# Minibinder design against an Actinomycetota laccase

The target is a laccase from Actinomycetota, possibly a single domain of it.

Target sequence: MIELKIGSTRIIFTDRRDGVSPPPYDSANLGLSVGDNEKNVRENRERLARRAGLSNPSGWQFLDQVHGGEVVEVDRPNKEMAVRSGDAAVTATAGQVLAVLTADCAPVVIVGDSAFAVVHAGWKGLLAGVVANSVNTLRSRGVNIRQAVLGPCIHPINYEFGLDDLKLLAKTLGNEVIGTTSSGAPALDLPSAVRSAVVAARVESFTDVGICTASSADHFSFRRDGVTGRQALVAVME

Starting binder sequence: QAAPFSPELLEALARLRRFLQNADRSGATIDVVAIRVKDKDPRGRERWLTIRFDPREGEVTVRDDRGRERIARLRLRRRQ

Predicted starting complex, target first:
């Protein structure tokens, strides 16, 4: 896994290793809604929390991710967190852990001076403005945004994509979203699409961890495997 | 360097180098980067390694989490 610290915000991009789930979720699946045994998922989340020195996962805010643009604001301490519908979450509460789940879609953290956002950005979410909505939510609260970081997601070499959908994405996010696969077929450059959305939202600092989920044996990938587990972006302000 | 680098450790170091280069190009300020990787020691036993970069020290350290033993220290020329 990859761990970052930016100011008072800790950021973790997980991988598939060191869990208890059997194939096709082997081994550190963090997603409850993918067909894995719930006890295994809860154990995997607890293992992650212990290894990373995080609070108990029962207090983490997860989302019912629908590939939309909705941003959930999480500002009250909560002993038990209901899953909330949305594709991004924002908090200004120190100690509140936020999480988004991925298996090819782009996990993006947006770090401000007094709050942060975690974003699940697929191509539909990008078209729905999930990055812009997250930035606008932070700014509407007076947060000065410092930087955004893109975690492991699918790269164009493995992401063959329909031309009509590419045209729509290029119209919205610019021609940089048009890539090619290793065989020369049209592809979505999801990292470039995320970068374009971040730049359009006037976030000046953007860093990509540079990992393709479909190319990495250490990551879950729906495009590669079909039914599979989920890694996470997990973040907390200290 | 006391021990040969595993394929897992080499890949993690390459990812860290790429990440730090991208951060430098974007003008990002990142206080700490740590990558945790699982590999096998020379006896074939599983271990966790932490690859850590702190800009204040200007170098990458590789440590075994079981014994907190330092396995390697590498200087990054772009941060010298």
């Amino acid at each position: 896994m990859i761990e970052l610290k930016i100011g008072s915000t800790r950021i973790i991009f997980t991988d598939r290793r060191d869990g208890v789930s059997p194939p096709p979720y082997d081994s550190a699946n963090l997603g409850l809604s993918v067909g894995d045994n719930e006890k295994n998922v809860r154990e995997n989340r607890e293992r992650l929390a212990r290894r990373a020195g995080l609070s108990n996962p029962s207090g983490w805010q997860f989302l019912d991710q629908v590939h939309g643009g909705e941003v959930v604001e999480v500002d009250r301490p909560n002993k038990e967190m209901a899953v909330r519908s949305g594709d991004a979450a924002v908090t200004a509460t120190a100690g509140q852990v936020l999480a988004v789940l991925t298996a090819d879609c782009a996990p993006v953290v947006i770090v401000g001076d007094s709050a942060f956002a975690v974003v699940h950005a697929g191509w539909k979410g990008l078209l729905a403005g999930v990055v812009a909505n997250s930035v606008n939510t932070l700014r509407s609260r007076g947060v000065n945004i410092r930087q955004a970081v893109l975690g492991p997601c699918i790269h164009p070499i493995n992401y063959e994509f329909g031309l009509d959908d590419l045209k729509l994405l290029a119209k919205t996010l610019g021609n940089e979203v048009i890539g090619t696969t290793s065989s020369g077929a049209p592809a979505l450059d999801l990292p470039s699409a995320v970068r374009s959305a971040v730049v359009a939202a006037r976030v000046e600092s953007f860093t990509d961890v540079g990992i393709c989920t479909a190319s990495s044996a250490d990551h879950f990938s729906f495009r590669r495997d079909g039914v599979t587990g989920r890694q996470a972006l997990v973040a907390v302000m200290e | 360097q006391a021990a040969p680098f595993s394929p897992e450790l080499l890949e993690a170091l390459a990812r860290l180098r790429r990440f730090l280069q991208n951060a430098d190009r974007s003008g990002a300020t990142i206080d700490v980067v740590a990558i945790r990787v699982k590999d096998k020691d020379p006896r074939g036993r599983e271990r966790w390694l932490t690859i850590r970069f702190d800009p204040r020290e200007g170098e990458v350290t590789v440590r075994d989490d079981r014994g907190r033993e330092r396995i390697a220290r590498l200087r990054l020329r772009r941060r010298q």

All structures and mutation effects described here are computed predictions, not measurements.

## 1. S26H

S26H gives a predicted loss against the starting design. In the binder's first helix, S26 hydrogen bonds to target T207 and the backbone of target F206. With histidine, the binder cannot be placed reliably, so the new contacts are unknown. The ring may be too bulky for a site that suits a small hydroxyl group. The starting design remains the current lead.

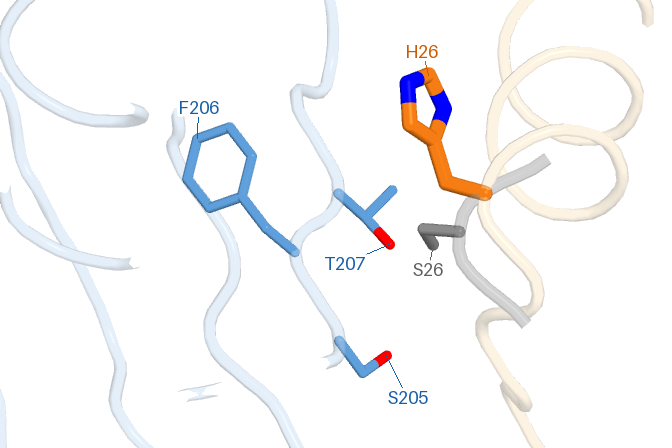
S26H beside target S205, F206 and T207, with the old side chain in gray, the new one in orange and target residues in blue. Dashes in these pictures mark polar contacts in a single prediction; only those that persist from model to model count as bonds in the text.

## 2. T29V

With T29V, computed binding is essentially unchanged. This binder loop residue hydrogen bonds to target Q147 through its backbone, and valine does the same. The threonine hydroxyl therefore seems to contribute little here. The mutation is not kept.

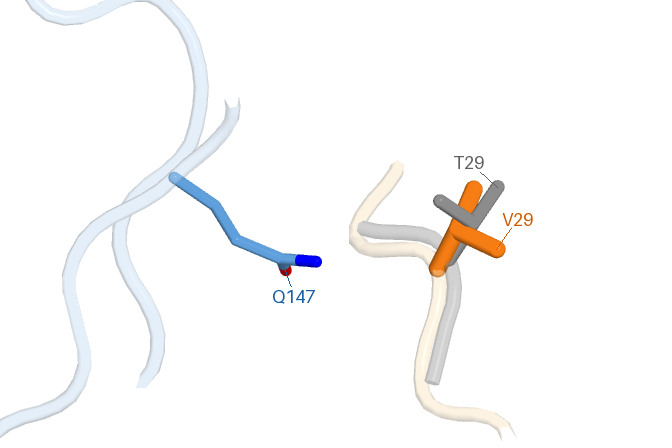
T29V with target Q147.

## 3. A28K

A28K is predicted to bind much more weakly. A28, in the same binder loop, only grazes target Q147, S205 and T207. The lysine variant has no dependable bound structure, so the cause is uncertain, but a long, charged side chain may be hard to accommodate here. Alanine stays.

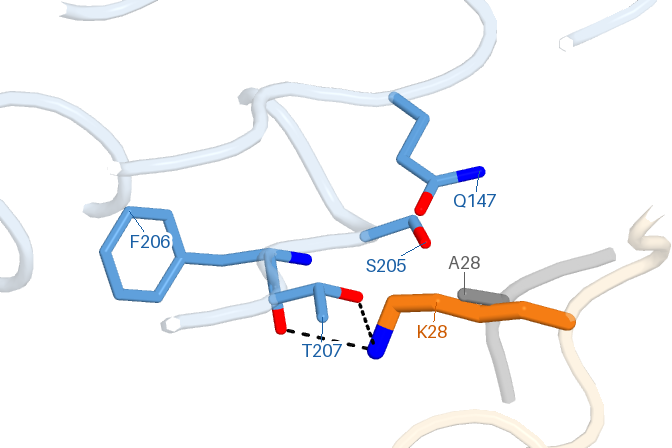
A28K with target Q147, S205, F206 and T207.

## 4. A34K

A34K brings a large predicted gain. Position 34, on the binder's first strand, pairs backbone to backbone with target E3. Lysine preserves that pairing and also lies against the glutamate, plausibly adding both contact surface and favorable charge. Elsewhere, binder F19 reaches target D208, while binder R36 gains a backbone hydrogen bond to target R17 and a salt bridge with target D18. This variant becomes the current lead.

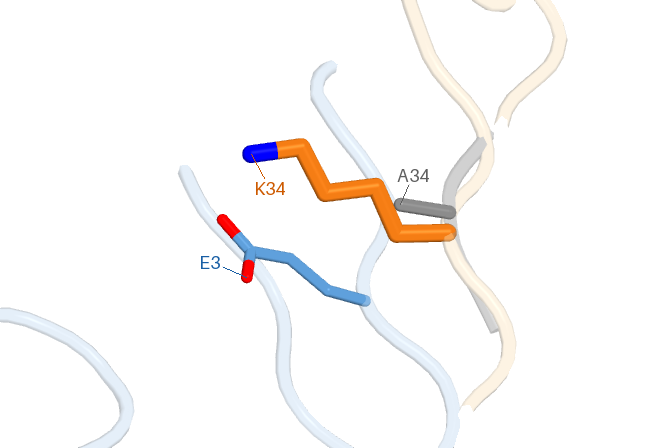
A34K with target E3.

## 5. I30V and D31S

Together, I30V and D31S send computed binding sharply down. In the binder loop, valine loses the light contact that I30 makes with target I6. On the first strand, serine keeps the backbone pairing with target K5, but the hydrogen bond from D31 to the target G7 backbone gives way to one with the K5 backbone. Binder Q22's position, still N22 in this design, gains a hydrogen bond to the target D208 backbone, while binder R36 loses its bond to target R17.

The shorter side chains or the lost negative charge could be responsible, and their effects cannot be separated. Neither mutation is kept.

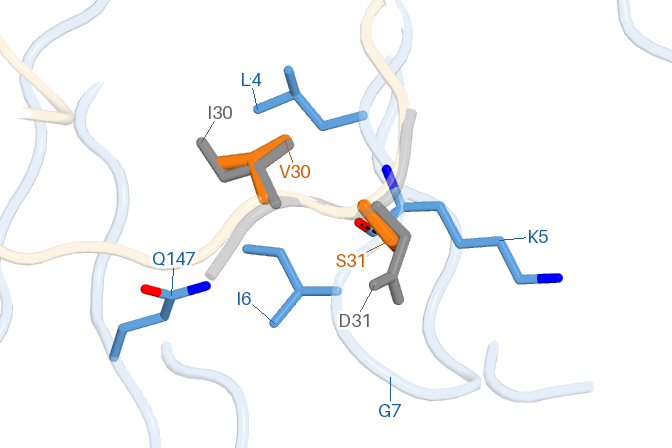
I30V and D31S with target L4, K5, I6, G7 and Q147.

## 6. A23L

The A23L variant is expected to be a much weaker binder. On the first helix, A23 just brushes target T207, whereas leucine presses against it. Binder I30 gains contact with target L4, but binder F19 loses target D208. One reading is that the extra bulk shifts the helix on the target, so more local contact makes a poorer overall fit. The current lead is unchanged.

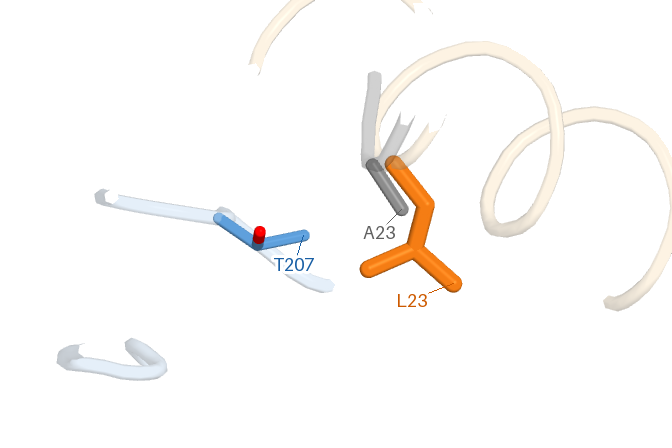
A23L with target T207.

## 7. V32E

Computed binding goes up with V32E. On the binder's first strand, V32 pairs with the backbone of target K5 and also rests against that residue. Glutamate retains only the pairing. No salt bridge appears, so the contacts do not explain the gain, although a negative charge near the lysine may help at longer range. V32E joins A34K in the current lead.

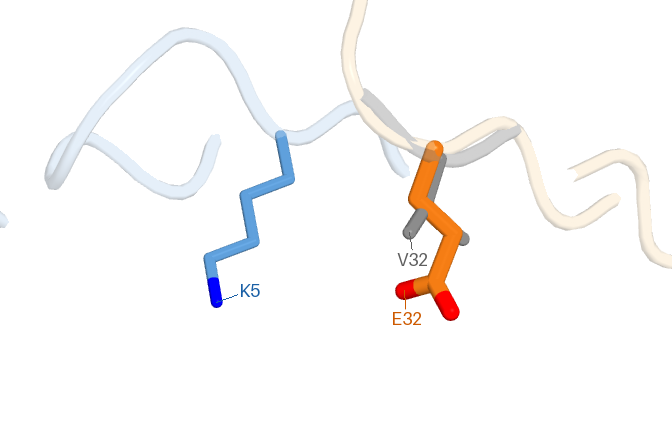
V32E with target K5.

## 8. D31N and E32K

Combining D31N with E32K produces a large predicted loss. Both binder positions still pair with the backbone of target K5, and N31 keeps the hydrogen bond to target G7. However, N31 no longer nestles against K5, and binder R36 loses its bonds to target R17 and D18.

The mutations remove two negative charges and add a positive one beside a target lysine. Poorer electrostatics is a likely explanation, though neither mutation can be singled out. Both are discarded.

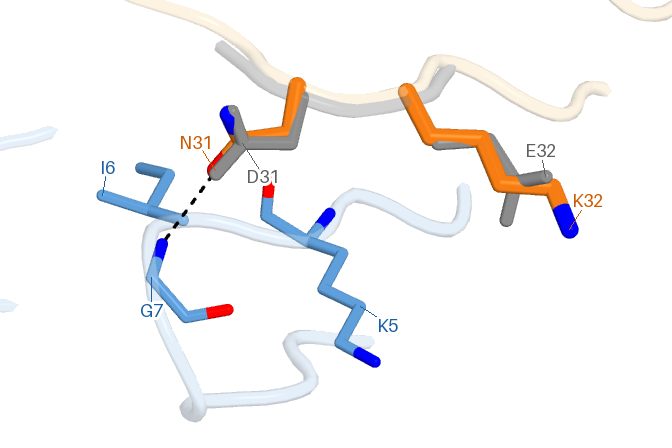
D31N and E32K with target K5, I6 and G7.

## 9. S26Y

S26Y is predicted to bind more weakly. In the current lead, binder S26 hydrogen bonds to target T207 and, through its backbone, to target S205. Tyrosine trades these bonds for contact with target R195 and F206. Binder A23 and A28 engage target T207, but the salt bridge between binder R36 and target D18 disappears. Taken with S26H, this suggests that a small polar residue suits this helix position better than a ring. Serine is retained.

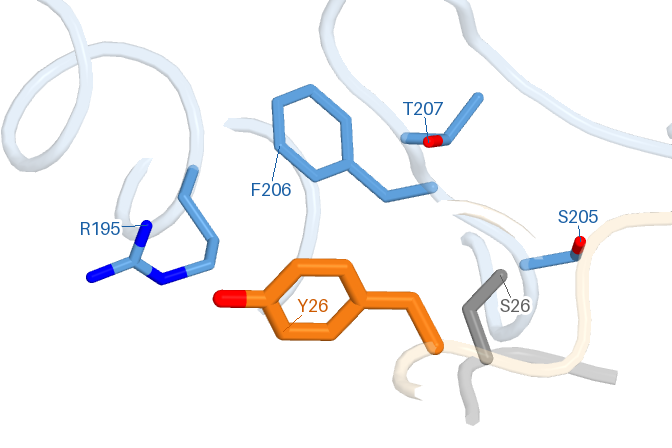
S26Y with target R195, S205, F206 and T207.

## 10. F19N

For F19N, the predicted loss is large. F19 projects from the binder's first helix onto target L4, T207, D208 and V209. Asparagine makes only glancing contact with the last two. A small amide probably cannot replace the broad nonpolar surface that phenylalanine buries against the leucine and valine. F19 stays in the current lead.

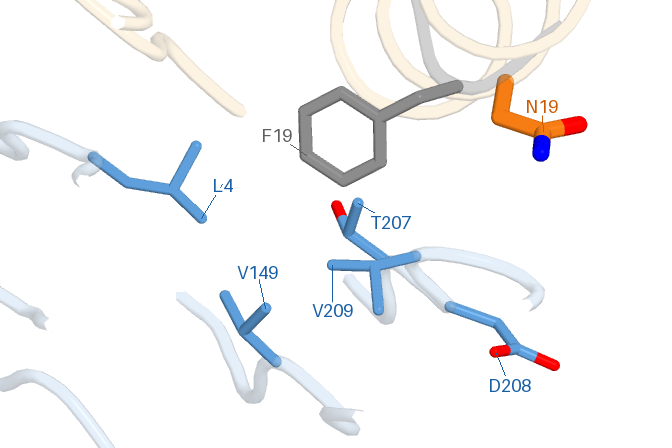
F19N with target L4, V149, T207, D208 and V209.

## 11. G27P

Computed binding drops steeply with G27P. G27, in the loop after the binder's first helix, lightly contacts target S205, while proline has no consistent contact. Binder R15 gains bonds to target S216 and D218, and binder S26 gains one to S205. Meanwhile, binder R36 loses its bonds to target R17 and D18, and binder W48 loses R17.

Such scattered changes suggest that proline's rigid backbone reshapes the turn and shifts the whole binder. The mutation is dropped.

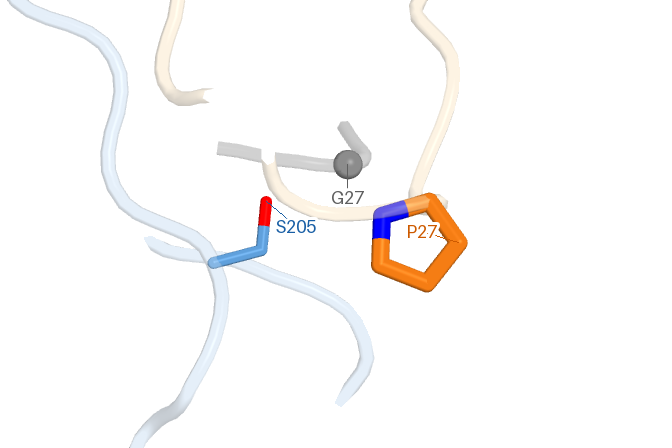
G27P with target S205.

## 12. T29S

T29S leaves predicted binding about where it was. Serine preserves the binder loop's backbone hydrogen bond to target Q147, as valine does in step 2. Neither the methyl nor the hydroxyl of threonine appears essential, which fits a contact made by the main chain. The current lead keeps T29.

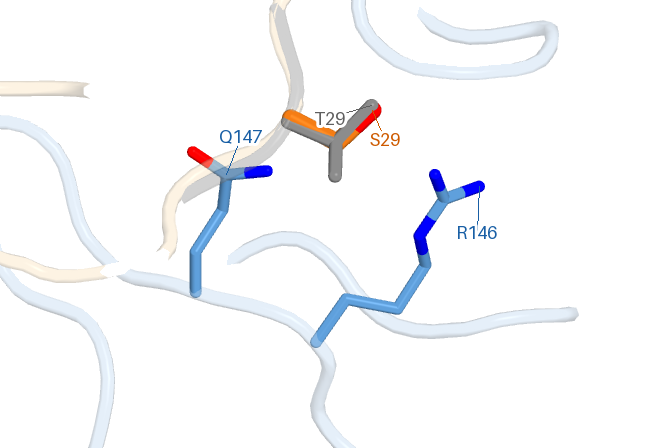
T29S with target R146 and Q147.

## 13. N22Q and V33M

With N22Q and V33M, the design is predicted to bind more tightly. In the current lead, helix residue N22 makes no lasting contact with the target. Glutamine, one carbon longer, lies against target T207 and D208 and hydrogen bonds to the D208 backbone. On the binder's first strand, methionine takes over valine's nonpolar contact with target L4. Binder F19 also reaches target V149, and binder T29 gains a hydrogen bond to target R146.

The longer side chains may fill the interface better, but neither is tested alone. Both enter the current lead.

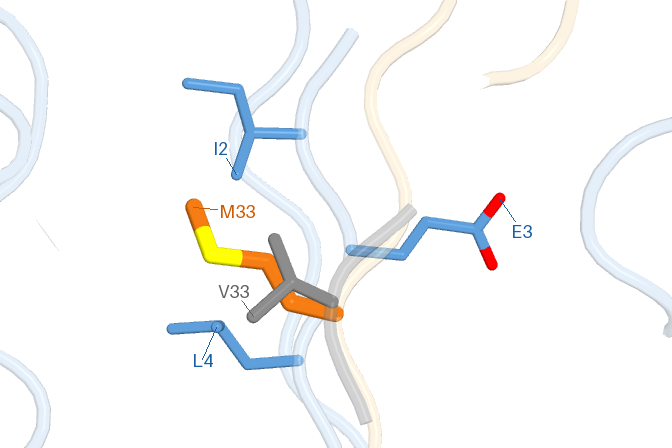
V33M with target I2, E3 and L4.

## 14. A28G

A28G makes no appreciable difference to computed binding. Glycine in the binder loop still skims target Q147 and S205, though no longer T207, and binder S26 now bonds to S205 through its side chain instead of its backbone. Alongside A28K, this suggests that position 28 does well with a small residue and gains little from the methyl group. A28 is retained.

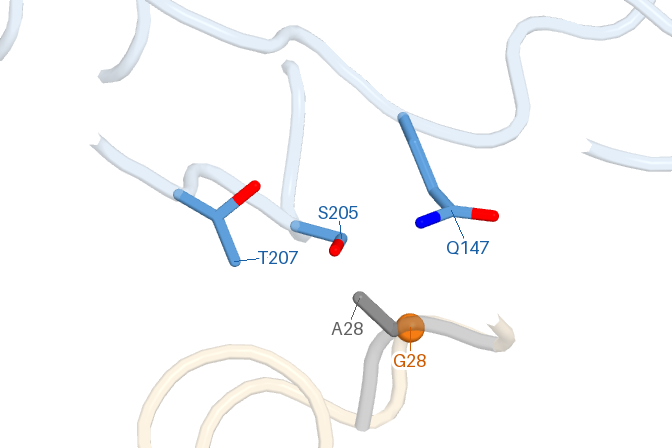
A28G with target Q147, S205 and T207.

## 15. K38D

The K38D variant is expected to be a far weaker binder. On the first strand, K38 makes only slight contact with target R17. Aspartate sits against R17 and forms a salt bridge with it, but also comes close to the like charge of target D218. Binder R36 ends up near the positive R17, binder K34 loses its salt bridge with target E3, and binder W48 loses target R17 and D18. The new ion pair apparently costs more in its surroundings than it contributes. The mutation is not kept.

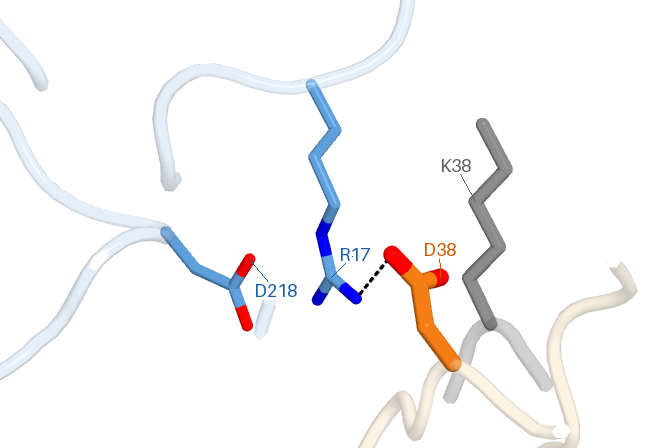
K38D with target R17 and D218.

## Final design

The best design comes from step 13 and carries N22Q, V32E, V33M and A34K. It shows a large predicted gain over the starting design, and its interface is modelled with confidence.

Final binder sequence: QAAPFSPELLEALARLRRFLQQADRSGATIDEMKIRVKDKDPRGRERWLTIRFDPREGEVTVRDDRGRERIARLRLRRRQ

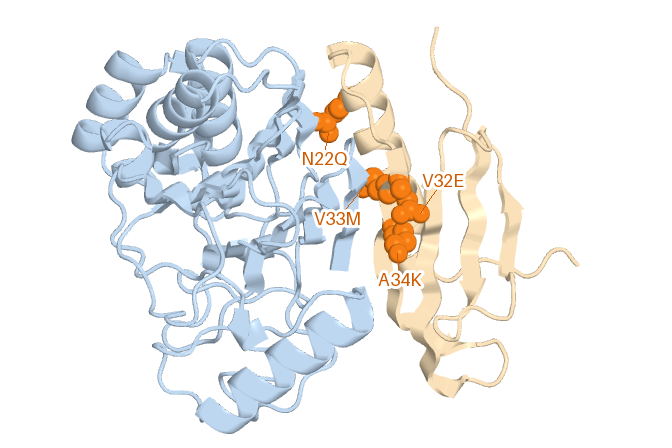
The final complex, with the target in pale blue, the binder in pale orange and side chains that differ from the start as orange spheres.

## What the predictions favor

The predictions favor a binder strand, here residues 31 to 36, that pairs with the backbone of target M1, E3 and K5. Its charges should complement the target's: lysine at binder position 34 beside target E3, and acidic residues at 31 and 32 near target K5. The evidence is direct for K34 and E32, while D31 is only changed in combination. Binder R36 and W48 extend the interface to target R17 and D18, and several variants with predicted losses disrupt these contacts.

On the binder helix, position 19 calls for a large nonpolar side chain such as phenylalanine, covering target L4, V149 and T207 to V209. Nearby, binder M33 contacts target L4, and binder Q22 reaches the target D208 backbone, a pair that is favorable together.

Near target S205 to T207, small residues are preferred: alanine at binder position 23, serine at 26, glycine at 27, and alanine or glycine at 28. Position 29 tolerates threonine, serine or valine. The changes to avoid are bulk at 23, 26 or 28, proline at 27, a small polar residue at 19, loss of negative charge across 31 and 32, and aspartate at 38.